Interviewer: The site on the cell division protein BolA mixes exposed hydrophobic side chains with arginines, histidines and open backbone groups, so a binder must cover greasy surface without stranding the polar atoms beside it. Our candidate is a 93-residue helical minibinder.

The target: MSSPRVERIRIALQNAFSPQFLEVEDQSHLHAGHAGAATGRGHFHVRIVAQAFDGLSPIHRHRAVYAAVGDLMQTDIHALSMETRSPAEAASSAG

The starting binder: SEKERKFAKLELKSMELFQAIISFPSDNGDKKNAKIVYKEFMKPETPEEYVKALQKVKKIIESVEPKPEFKKTKEKVIKDIESFIEKFKKLAQ

In silico complex, binder last:
């Protein structure tokens, strides 16, 4: 079951991108012995395939994802890593 | 071009710095400055614009009073900002 933080991130990204594929992973356990998961902001990894990324450079894809999660960067997310693909890119790697 | 590829790589390398810039004021209770640094880092499109944005961000980070456990984090963030300013200046030339 996903945590409330994961679900908030998922909803924000779904609303912004209507992605063909979206996975949000809580990686906070890899970085903390005691603190981040219970009281602080977490570490998350996003894998996302969305048409909006077509034609965008890596930095603009990062910025678009940061903009979509918005204030969660200040309330829920300490670190966010991402793998961003357009549908065309996802189809090419599958073949 | 090669210069464009070097710039794109440097932008991506700066993403760890971007997260630290956003996190540090917020972790120290300065939500206003956290929003300002976020907006400044979302704007630049050229090496020259990154230099200007990072110089402004450096001054803002310098103004944030750190909690004791974040004193070394402040020093590290400022050092990293300075390093990236120099790298972007080199690309601007």
């Amino acid at each position: 079951m996903s945590s409330p933080r994961v679900e908030r991130i998922r909803i924000a990204l779904q609303n912004a991108f209507s992605p063909q594929f979206l996975e949000v992973e809580d990686q906070s356990h890899l970085h903390a012995g005691h603190a981040g998961a219970a009281t602080g902001r977490g570490h998350f990894h996003v894998r996302i395939v969305a048409q909006a990324f077509d034609g965008l450079s890596p930095i603009h894809r990062h910025r678009a994802v940061y903009a979509a999660v918005g204030d969660l960067m200040q309330t829920d997310i300490h670190a966010l890593s991402m793998e961003t693909r357009s549908p065309a890119e996802a189809a090419s790697s599958a073949g | 071009s090669e210069k464009e590829r070097k710039f794109a790589k440097l932008e991506l390398k700066s993403m760890e710095l971007f997260q630290a810039i956003i996190s540090f004021p917020s972790d120290n209770g300065d939500k206003k400055n956290a929003k300002i640094v976020y907006k400044e880092f979302m704007k630049p499109e050229t090496p020259e614009e990154y230099v200007k944005a990072l110089q402004k961000v450096k001054k803002i980070i310098e103004s944030v009073e750190p909690k004791p456990e974040f004193k070394k984090t402040k020093e590290k963030v400022i050092k990293d900002i300075e390093s990236f300013i120099e790298k972007f200046k080199k690309l601007a030339q």

Designer: Every structure and binding effect here is computed, and none is measured. Each variant is compared with the template, the best design so far.

Interviewer: The P44→V variant and the template bind about equally. True or false?

Designer: False; it is predicted to bind worse. This binder loop residue keeps its backbone hydrogen bond to target R63, while packing on target Y66 shifts from binder F18 to Q19. Proline's rigid ring may help hold the loop in shape.

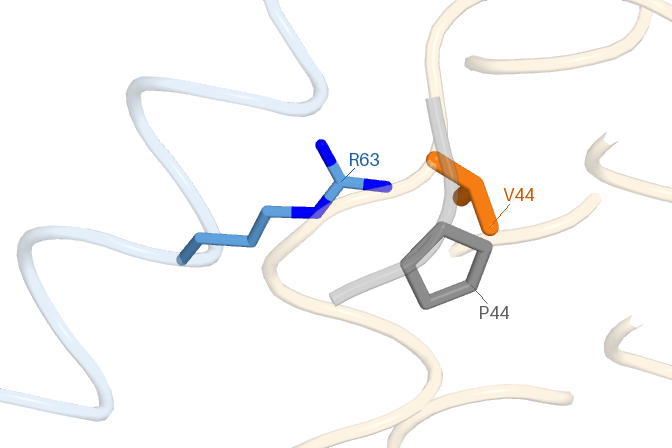
P44→V beside target R63, with the old side chain gray, the new one orange and the target blue. These views use one predicted model apiece and draw its polar contacts as dashes; the description keeps to bonds found in a majority of the models.

Interviewer: Is E11→R/Q19→F a poorer binder than the template?

Designer: Yes, far poorer in the prediction, with no reliable bound arrangement. In the template's first helix, E11 rests on target I59, and Q19 hydrogen-bonds to target Y66 and the L80 backbone. Phenylalanine cannot supply those bonds, but either substitution could be responsible.

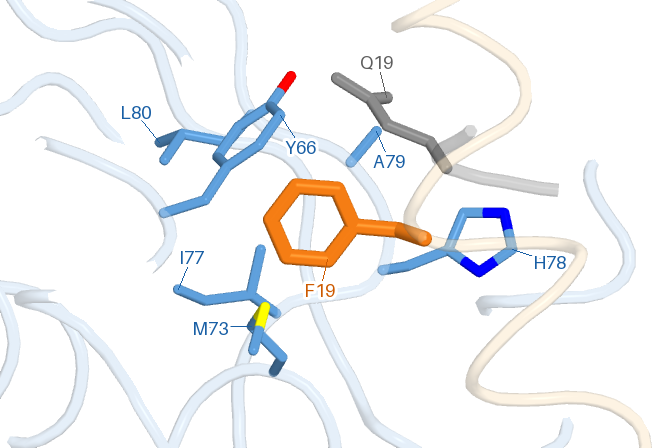
Q19→F among target Y66, M73, H78, A79 and L80.

Interviewer: Were the binder to carry E11→P, how would it fare?

Designer: Likely far worse. The binder can no longer be placed on the target with confidence. Beyond replacing a side chain that meets target I59, proline probably disrupts the first helix, since it lacks a backbone amide hydrogen.

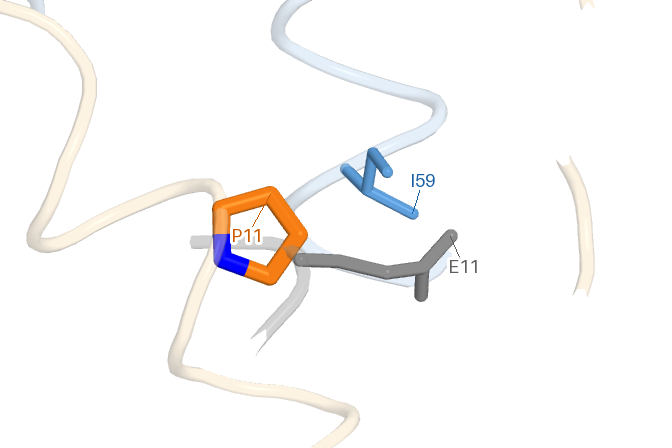
E11→P beside target I59.

Interviewer: Give me a call on L12→Q/E45→Q: keep, cut or indifferent?

Designer: Cut; predicted binding worsens sharply, and the bound position becomes uncertain. Binder L12, in the first helix, lies against target P58 and H62, while the binder's loop residue E45 hydrogen-bonds to target H60 and forms a salt bridge with target R63. Hydrophobic surface and negative charge go together, so their costs cannot be separated.

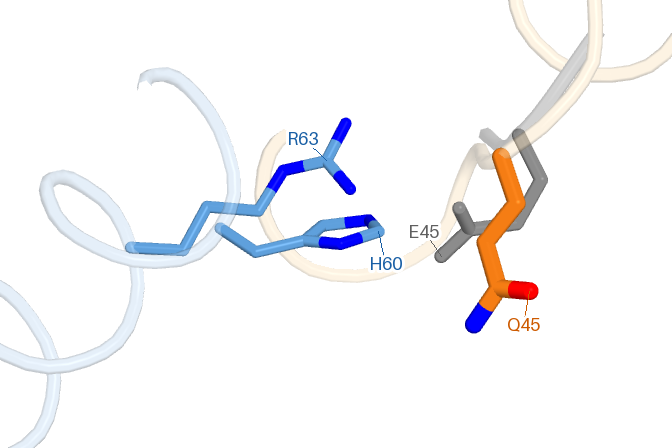
E45→Q beside target H60 and R63.

Interviewer: What's the verdict on Y38→W?

Designer: Neutral, with computed binding about unchanged. On the binder's second helix, tyrosine hydrogen-bonds to the backbone of target Y66 and A67; tryptophan instead leans on target Y66 and M73. Binder M15 also loses touch with target H62. The gains may simply offset the losses.

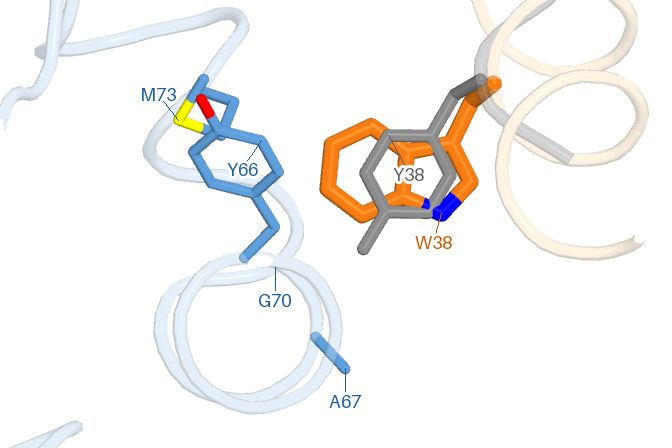
Y38→W near target Y66, A67, G70 and M73.

Interviewer: Is E11→F bad news for binding?

Designer: Yes, the prediction is weaker binding. The ring reaches target H62 as well as I59, and binder F7 picks up contact with target I59 while binder M15 loses it. The extra bulk may disturb a better existing fit.

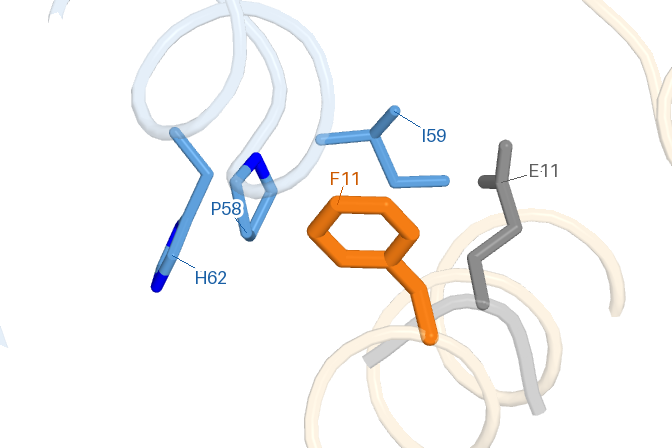
E11→F beside target P58, I59 and H62.

Interviewer: I22→F/S23→Y binds about as well as the template. True or false?

Designer: True, as modelled. In the first helix, F22 keeps isoleucine's contact with target M73 and adds target Q74. Binder S23 only grazes target R41 and H78, whereas tyrosine lies against target M73, I77 and H78 and hydrogen-bonds to the M73 and I77 backbone. These added contacts don't explain the flat result, and the starting design remains the template.

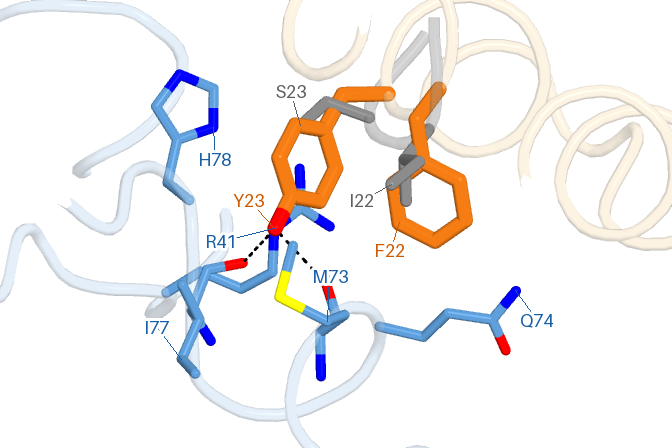
I22→F/S23→Y among target R41, M73, Q74, I77 and H78.

Interviewer: Is the S26→V variant a poorer binder?

Designer: No, it is predicted to be a better one, and becomes the template. Serine at this first-helix position scarcely reaches target R41 and Q74, while valine settles against both, plausibly covering their side-chain carbons. Elsewhere, binder S23 gains a hydrogen bond to target H78, binder D27 meets target T39, and binder M42 meets target Y66.

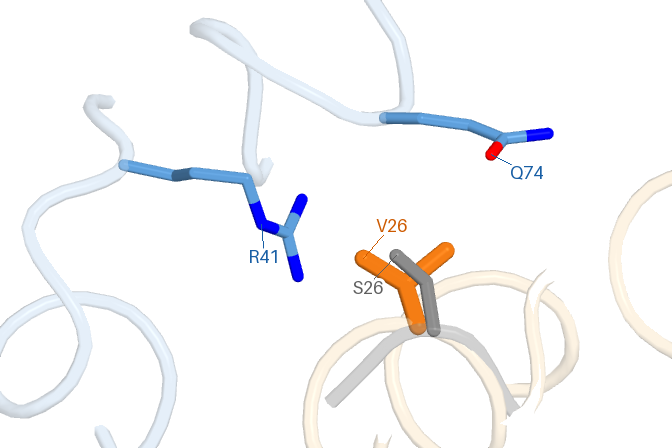
S26→V beside target R41 and Q74.

Interviewer: How would the binder fare with S23→N?

Designer: Likely better, so N23 joins V26 in the template. Serine hydrogen-bonds only to target H78. Asparagine keeps that bond, nestles against the histidine, and also bonds to its backbone and to target R41. An amide reaches farther and has separate donor and acceptor groups, which seems to suit this polar patch.

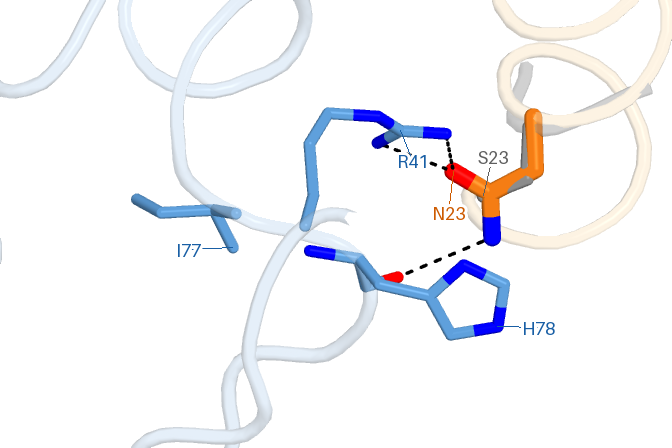
S23→N beside target R41, I77 and H78.

Interviewer: Keep, cut or indifferent on K31→Y?

Designer: Indifferent; predicted binding is flat, and K31 stays. Either side chain only brushes target Q74 from the second helix. Binder M42 gains a backbone hydrogen bond to target R63, while binder L12 loses contact with target H62.

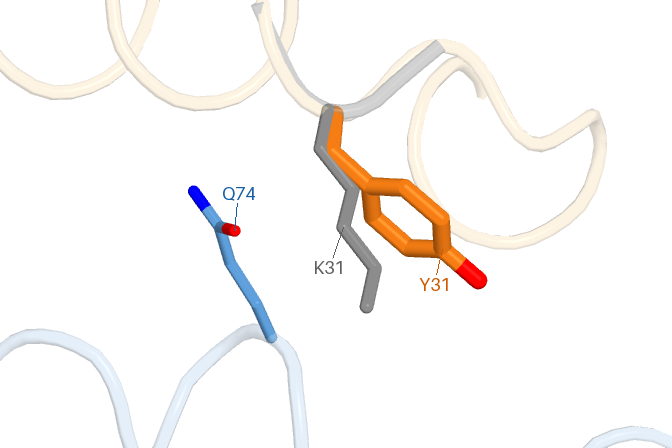
K31→Y near target Q74.

Interviewer: Your verdict on E11→Q/E45→K?

Designer: Unfavourable, with weaker binding expected. Binder Q11 still rests on target I59, but K45 gives up glutamate's bonds to target H60 and R63 and finds no lasting partner. Reversing a charge beside arginine is the likelier cause, though neither substitution is isolated.

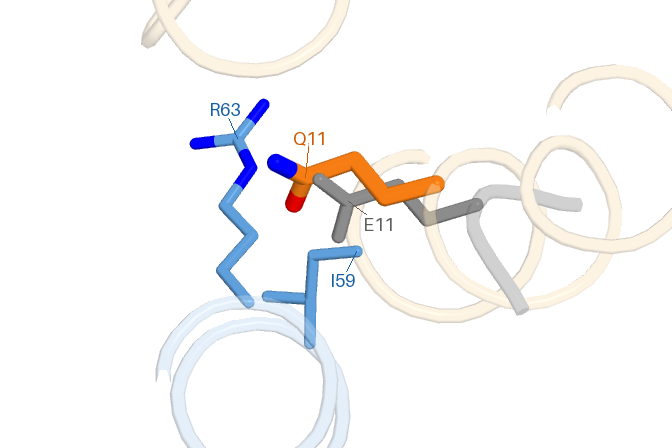
E11→Q near target I59 and R63.

Interviewer: Does V26→D spell trouble for binding?

Designer: Yes, computed binding weakens. Aspartate loses valine's contacts with target R41 and Q74. Binder N23 also drops a hydrogen bond to target H78, and binder D27 its salt bridge to target R41, although binder L12 now touches target I59 and binder Q19 target M73. Adjacent negative charges may unsettle this end of the helix.

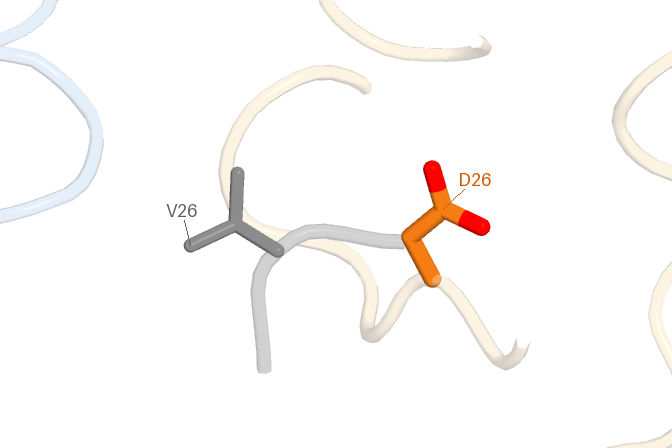
V26→D, with the old binder laid onto the new pose.

Interviewer: K43→E and the template bind about equally. True or false?

Designer: True, according to the prediction, so the template stands. Both residues merely skim target R63 from the end of the second helix, probably too loosely for their charge to matter.

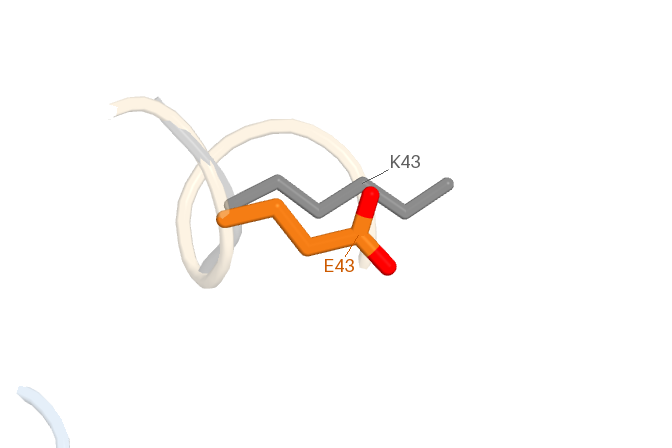
K43→E, with no target residue close enough to be drawn.

Interviewer: Is Y50→E a poorer binder than the template?

Designer: Yes, it is modelled as poorer. On the third helix, tyrosine's hydrogen bond to target R63 gives way to a salt bridge, but binder E45 loses its own bridge to that arginine. The glutamates may be competing for the same partner.

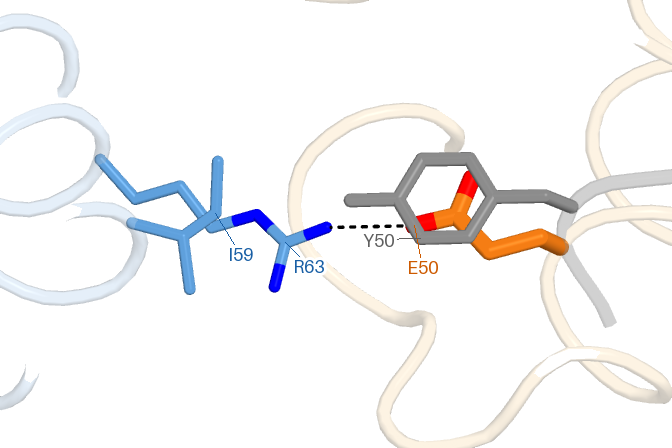
Y50→E near target I59 and R63.

Interviewer: Were the binder to carry I21→S/Y38→F, how would it compare?

Designer: Likely better, and both substitutions enter the template. Position 21, in the first helix, makes no lasting target contact either way. Binder F38 stays against target Y66 but gives up the hydrogen bonds to the target's Y66 and A67 backbone. Perhaps those bonds don't repay stripping water from the hydroxyl, but the contacts don't explain the gain, and neither substitution can take sole credit.

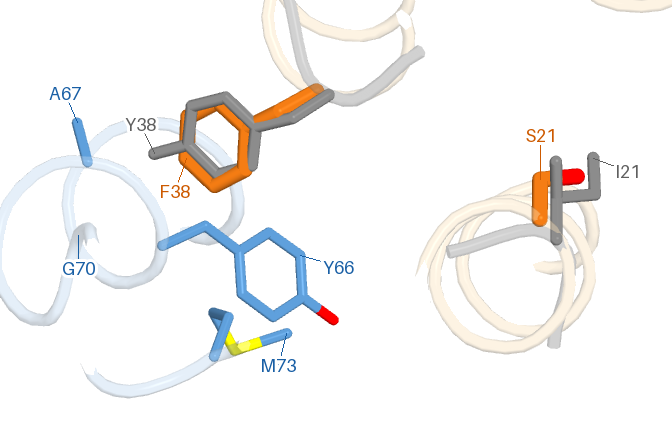
I21→S/Y38→F with target Y66, A67, G70 and M73.

Interviewer: Your call on M15→I/N23→P: keep, cut or indifferent?

Designer: Cut; expected binding worsens. In the first helix, I15 touches target I59, H62 and Y66 as methionine does, while P23 still meets target H78 but loses asparagine's hydrogen bonds. Binder F18 gains target M73, binder K35 replaces K31 against target Q74, and binder L12 loses target H62. The missing bonds and helix strain from proline are plausible causes, though I15 may contribute.

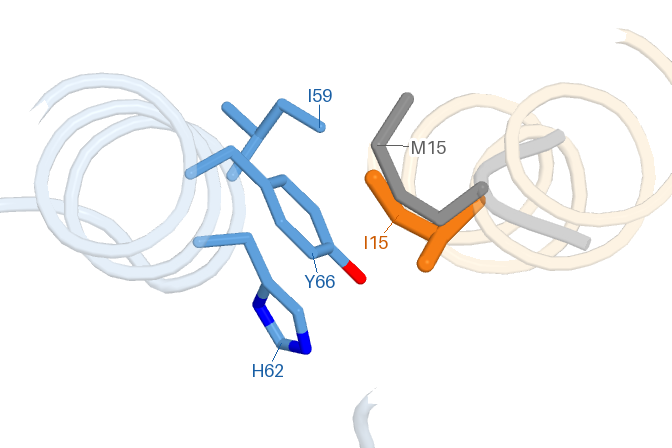
M15→I beside target I59, H62 and Y66.

Interviewer: Which design comes out best overall?

Designer: The one carrying I21→S/S23→N/S26→V/Y38→F. It is predicted to bind far better than the start, with a confidently modelled interface.

Its sequence: SEKERKFAKLELKSMELFQASINFPVDNGDKKNAKIVFKEFMKPETPEEYVKALQKVKKIIESVEPKPEFKKTKEKVIKDIESFIEKFKKLAQ

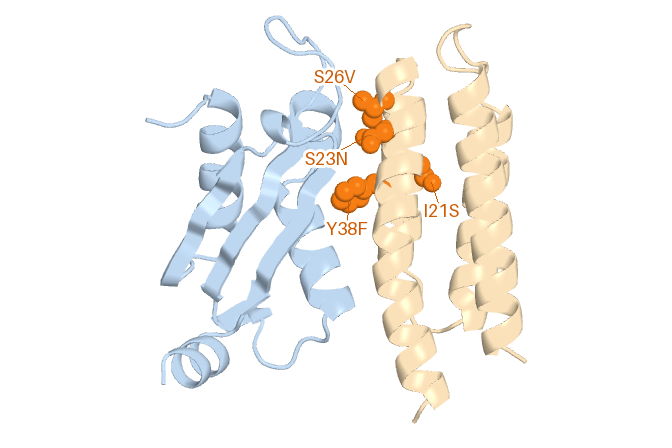
The whole final complex, with the target pale blue, the binder pale orange and the side chains that differ from the start as orange spheres.

Interviewer: So what does this target want from a binder?

Designer: The predictions favor a hydrophobic centre, with binder L12, M15, F18 and M42 covering target P58, I59, H62 and Y66. An aromatic ring suits binder position 38 and need not carry a hydroxyl; phenylalanine, together with S21, fares best.

On one flank, they favor asparagine at binder position 23 to hydrogen-bond with target R41 and H78, and a small hydrophobe at 26, with binder D27 bridging to target R41. On the other, they favor surrounding target R63 with the binder's acidic E45, neutral Y50 and the backbone of F41 and P44, while keeping binder E11 against target I59. In between, binder Q19 offers an amide to target Y66 and L80.

They argue against proline in the binder's first helix, valine at 44, phenylalanine at 11, and acids at 26 or 50. Larger aromatics at 22, 23 and 38 reach more of the target without improving predicted binding.